The starting design was a 63-residue minibinder with three helices, modelled against an immunity protein Imm33 domain-containing protein from Actinomycetes. All structures and binding effects described here were predicted by computation, and none was measured.

Target sequence: MITFINNAGAAIVSRKIVERTGNIKWMIRDVPLAPQDSGWRVLSDRDTAEYLDDPKNMTVVDFNELCNLEPACIGIYDLPIGSDIQLVVEPDRRRRWFDNKTEKEISFR

Starting binder sequence: MRLTKRQLKSWIYAAALFLPGEGDADELADIADEAVKRRSDEEAKKILRESKDVDDFRRRVRS

Backbone model:
């Protein structure tokens, strides 16, 4: 496994992301529930309310595996607990993160 | 998007997978459901954070 972030911990992730039947769309950072938990919760563009109500449709993934799957996750890892963000993939495949609380694009530079 | 409140049991279940010990997936899902049904969100999160293993989690939720 390639390590993009040392000691990143794990995220709670929709199984659609792991199975590649949905793409990363929404991320929130909640208070960690275990020592290995980064606090990140990651949902897909294909998730429905009914899908997410079944606990077995969520799983745990090393955050570095998320970074391998979607490198845009590297830049947002350090956002504070309480962050509520959304990934937009443009037609030209450029990745942009938006803060759902401010409704503004998040700048990393 | 109404994700945070509806998802608590799913997040409790997924986080319980971090706990040491053997747990049947169907049982852990039931325990997570019980944890959030009878308690405030913060109480359910606290129980999981304080649990040492699956047996401890089961005991705290069902006591």
């Amino acid at each position: 496994m390639i390590t993009f972030i040392n000691n990143a911990g794990a995220a709670i992730v929709s199984r659609k992301i792991v199975e590649r039947t949905g793409n990363i769309k929404w991320m929130i950072r909640d208070v960690p529930l275990a020592p290995q938990d980064s606090g990140w919760r990651v949902l897909s563009d294909r998730d429905t309310a009914e899908y997410l109500d079944d606990p077995k449709n969520m799983t745990v993934v090393d955050f570095n595996e998320l970074c391998n799957l979607e490198p845009a996750c590297i830049g947002i890892y350090d956002l504070p607990i309480g962050s509520d963000i959304q990934l937009v993939v443009e037609p030209d495949r450029r990745r942009r993160w938006f803060d759902n609380k401010t409704e503004k694009e998040i700048s990393f530079r | 998007m109404r994700l945070t409140k509806r998802q608590l049991k799913s997040w409790i279940y997924a986080a319980a997978l971090f706990l040491p010990g053997e747990g049947d997936a169907d049982e852990l899902a039931d325990i997570a459901d019980e944890a959030v049904k009878r308690r405030s969100d913060e109480e359910a999160k606290k129980i999981l954070r304080e649990s040492k293993d699956v047996d401890d989690f089961r005991r705290r939720v069902r006591s």

Helix 1 supplied most of the interface. Its W11, A14 and F18 lay against a target surface that included A10, I12, M58 and V60, while S10 hydrogen-bonded to the backbone of target L52. Helix 2 ran past target P55 and K56, and helix 3 covered target L33. Each mutant carried one substitution in the binder and was compared with the parent sequence, meaning the best design up to that point.

Substituting R to D at position 49 gave a large predicted loss. The arginine, in helix 3, had rested against target L33, and with aspartate the binder could not be placed reliably. A short, charged side chain probably could not cover the leucine as arginine's long aliphatic stem did.

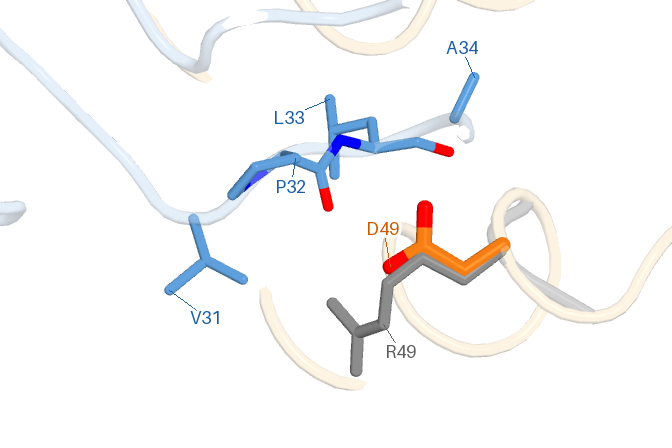
R to D at position 49, overlaid on the parent's pose near target V31, P32, L33 and A34, with the old side chain gray, the new one orange and target residues blue. Each close-up shows one of several predicted models, with close polar atoms joined by dashes; a bond that most other predictions lack is treated as absent in the text.

The mutant with A to E at position 15 ranked worse. This helix 1 alanine also touched target L33, and the glutamate version had no dependable binding geometry. The site may lack both the room and the water exposure that a carboxylate needs.

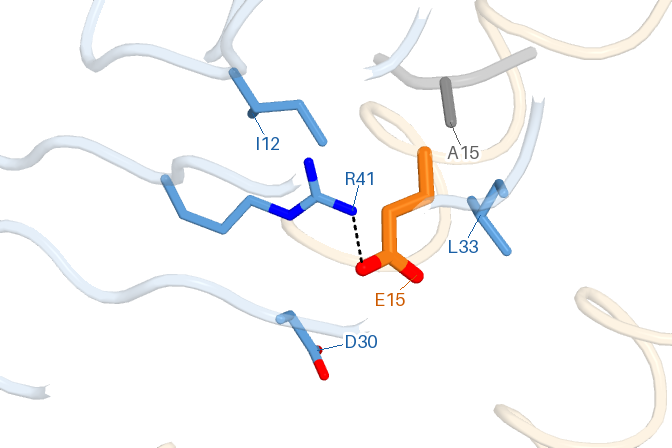
A to E at position 15, with target I12, D30, L33 and R41.

For F to L at position 18, in helix 1, the predicted effect was positive. Leucine kept the ring's contacts with target A10, A34, Q36 and V60 and added D37, while binder A14 newly reached target M58 and T59. The smaller hydrophobic side chain may have let the helix settle closer. This mutant became the parent sequence.

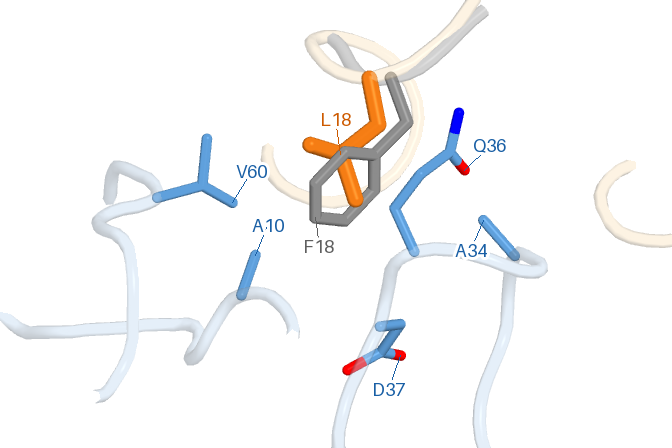
F to L at position 18, among target A10, A34, Q36, D37 and V60.

In helix 2, A to Y at position 29 ranked far worse. Alanine had sat against target P55, whereas tyrosine left the arrangement of the complex uncertain, suggesting that a space suited to a methyl group could not take an aromatic ring.

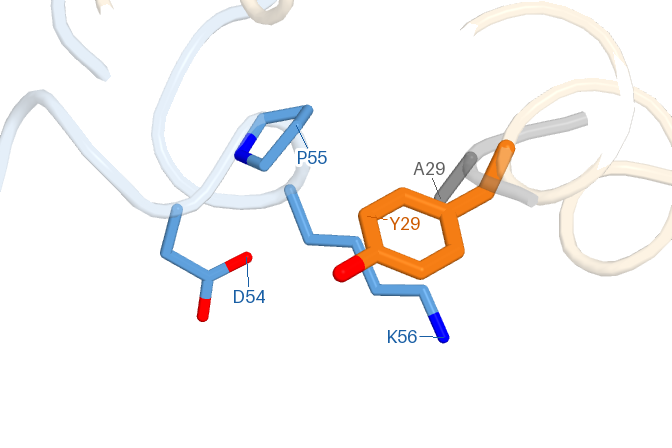
A to Y at position 29, beside target D54, P55 and K56.

A large predicted loss followed L to Q at position 17. The helix 1 leucine had made a nonpolar contact with target V60, which a polar amide would probably replace poorly. The mutant gave no trustworthy model of the complex in which to check this.

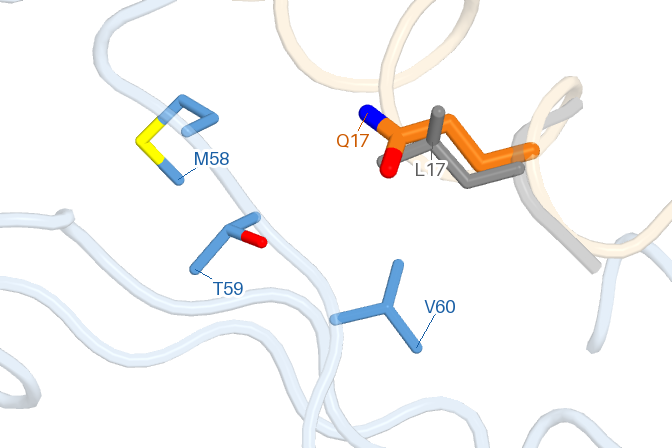
L to Q at position 17, with target M58, T59 and V60.

The predicted effect of K to F at position 45 was strongly negative. From helix 3, lysine had formed a salt bridge with target D30 and leaned on L33, but the mutant's placement was unresolved. Phenylalanine offers hydrophobic surface without charge, presumably a poor match for a site beside an aspartate.

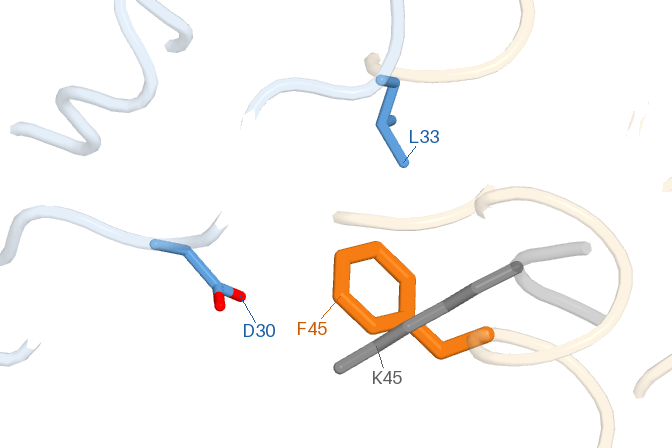
K to F at position 45, with target D30 and L33.

With D to Q at position 26, the design ranked worse. The salt bridge from this helix 2 residue to target K56 became a hydrogen bond. Since the partner was retained, the loss probably reflected the missing charge attraction.

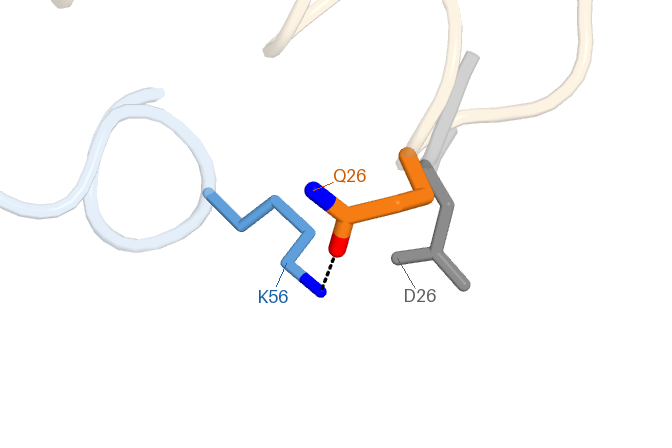
D to Q at position 26, facing target K56.

Next to it, A to V at position 25 produced a large predicted loss. Alanine had only grazed target K56. Valine made fuller contact with it, but binder A14 separated from target M58 and T59. The added bulk may have shifted the binder, and a β-branched residue also suits a helix less well than alanine does.

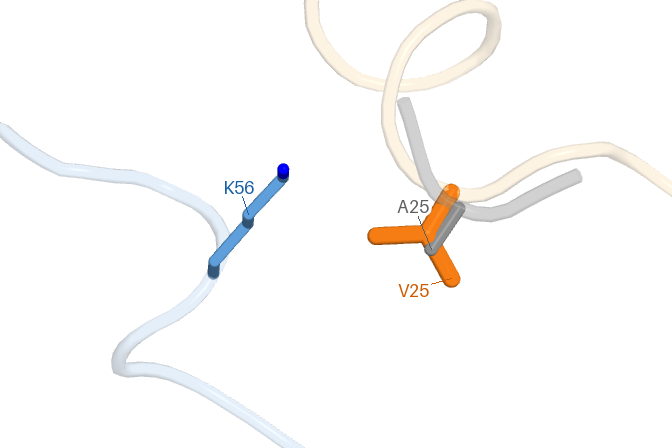
A to V at position 25, beside target K56.

The K to V substitution at position 45 ranked far worse. Lysine's contacts with target D30 and L33 gave way to a complex with no well-defined arrangement. Both a small and a large hydrophobic residue had now fared badly here, pointing to a need for a long, positively charged side chain.

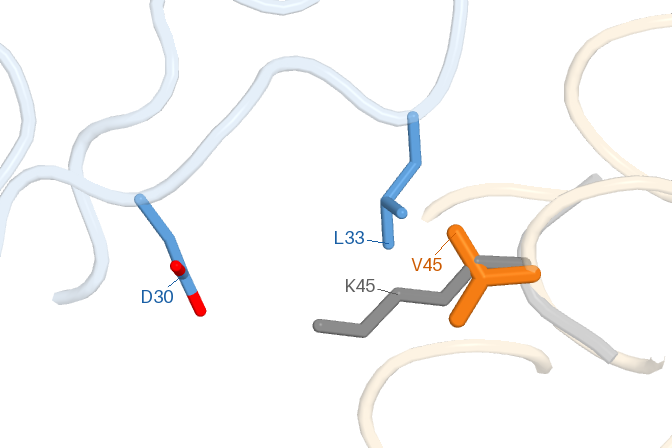
K to V at position 45, with target D30 and L33.

Substituting W to F at position 11, in helix 1, brought a predicted gain. In the parent sequence, tryptophan touched target I12, I28, D30 and R41. Phenylalanine kept I12 and R41 and exchanged the others for M58, and binder K9 gained a salt bridge with target D53. The smaller, wholly nonpolar ring may have fitted better against the isoleucine and methionine. It was carried forward together with L18.

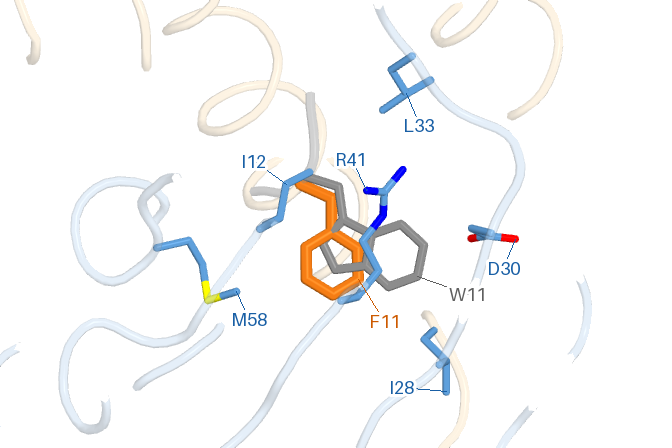
W to F at position 11, among target I12, I28, D30, L33, R41 and M58.

The ranking was essentially unchanged by L to V at position 48, and leucine was retained. Either residue in this helix 3 position contacted target L33. Binder A14 lost target M58 and T59, and binder L17 lost target V60, at no evident cost. The same A14 losses were therefore unlikely to be the whole explanation for the result at position 25.

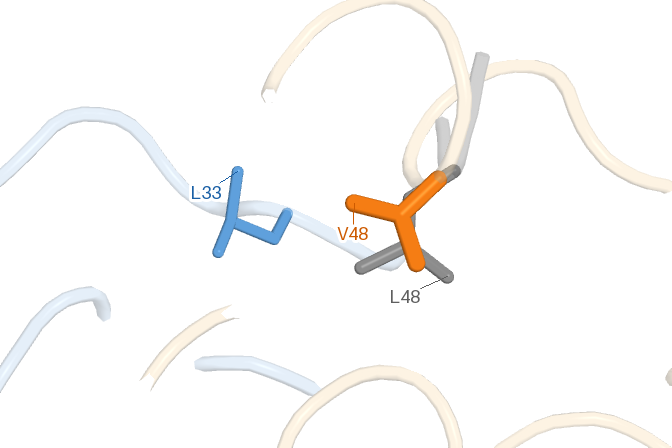
L to V at position 48, next to target L33.

On the parent sequence containing F11, A to Y at position 29 again had a strongly negative predicted effect. This time the tyrosine could be placed, touching target K56 as well as P55. Binder Q7 gained packing and a hydrogen bond to the backbone of target A49, and F11 reached target L43, but binder K9 lost target P55 and its salt bridge with D53. The ring appeared to force a rearrangement that the new contacts did not repay.

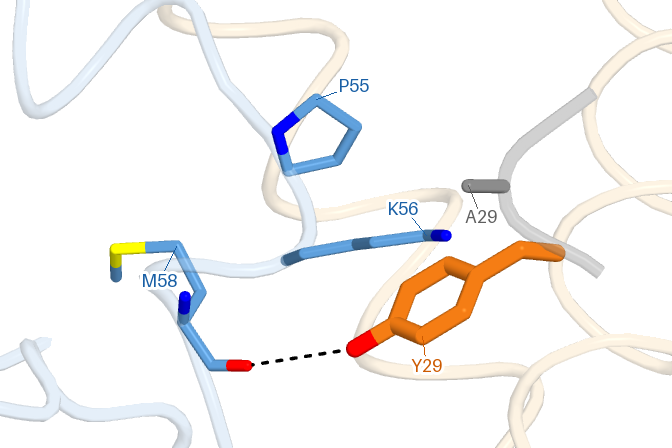
A to Y at position 29, with target P55, K56 and M58.

The mutant with K to R at position 45 ranked better. In the model of this parent, lysine still touched target L33 but no longer paired with D30, whereas arginine did both. Elsewhere, binder M1 gained target T48 and binder K9 lost its contact and salt bridge with target D53. Arginine's longer reach and broad charged group probably made it easier to span the leucine and meet the aspartate. R45 joined the parent sequence.

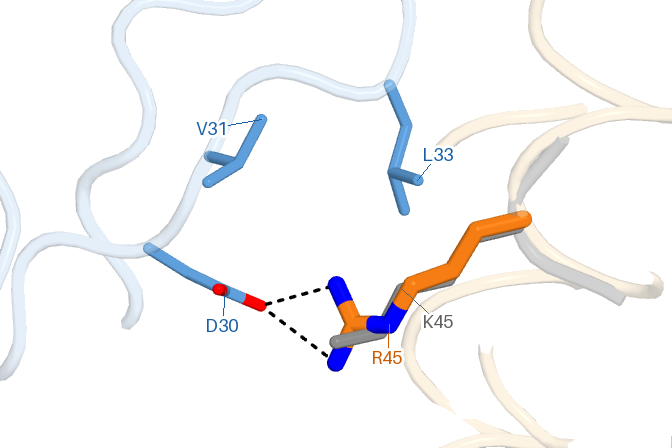
K to R at position 45, with target D30, V31 and L33.

For L to I at position 17, the predicted loss was large. Leucine only brushed target T59 and V60 in this parent, and the isoleucine mutant could not be positioned with any certainty. Such light contacts did not explain the size of the effect. Taken with the glutamine result, it suggested that leucine's shape mattered as well as its hydrophobicity, perhaps within the binder's own fold.

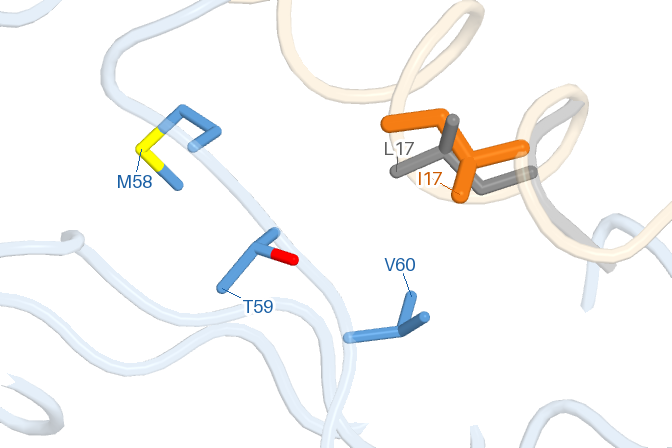
L to I at position 17, overlaid on the parent's pose near target M58, T59 and V60.

With R45 in place, A to Y at position 29 ranked far worse once more. Tyrosine contacted target K56 instead of P55. Although binder L18 regained target A34, binder K9, Y13 and A14 lost target P55, K56 and T59, respectively. The same outcome on three parents supported a size limit at this position.

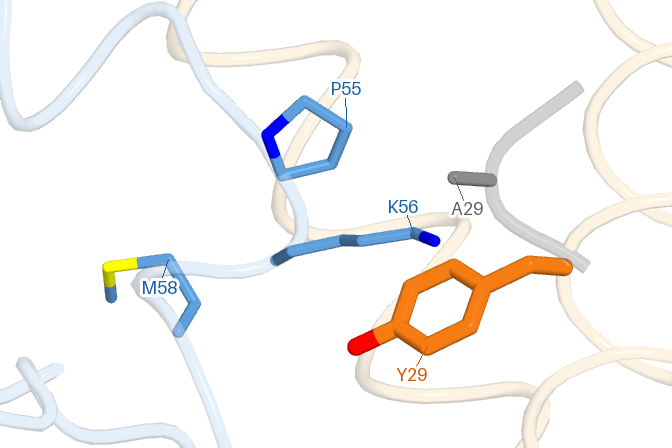
A to Y at position 29, near target P55, K56 and M58.

The predicted effect of M to T at position 1 was about neutral, and the parent sequence was kept. Methionine, in the N-terminal loop, had lain against target W26, T48, A49 and L52, while threonine only skimmed W26. Binder K9 recovered its salt bridge with target D53. This may have offset the lost packing, or the contacts of a flexible terminus may have counted for little.

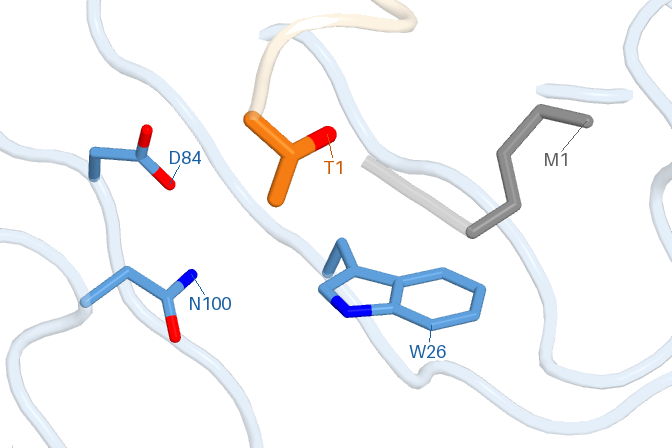
M to T at position 1, with the parent overlaid on the mutant's pose near target W26, D84 and N100.

The best design overall combined F to L at position 18, W to F at position 11 and K to R at position 45. It ranked far better than the starting design, and its interface was predicted with confidence.

Final binder sequence: MRLTKRQLKSFIYAAALLLPGEGDADELADIADEAVKRRSDEEARKILRESKDVDDFRRRVRS

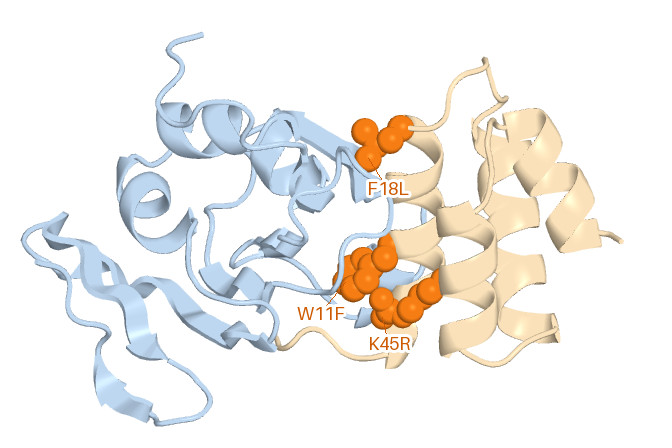
The final complex, with the target pale blue, the binder pale orange and side chains that differ from the start as orange spheres.

Against this target, the predictions favored a binder whose first helix presented moderately sized hydrophobic side chains. Phenylalanine was preferred to tryptophan at position 11, against target I12, R41 and M58, and leucine to phenylalanine at position 18, against target A10, Q36, D37 and V60. Position 17 favored leucine over both glutamine and isoleucine. On the flanking helices, complementary charges ranked best: aspartate at position 26 for target K56, and arginine at position 45 for target D30. Target L33 was covered by binder A15, R45, L48 and R49, with valine tolerated at position 48. The N-terminus accepted either methionine or threonine.

The predictions disfavored acidic residues at positions 15 and 49 beside target L33, uncharged replacements at positions 26 and 45, and added bulk at positions 25 and 29, where alanine best suited the close approach to target P55 and K56.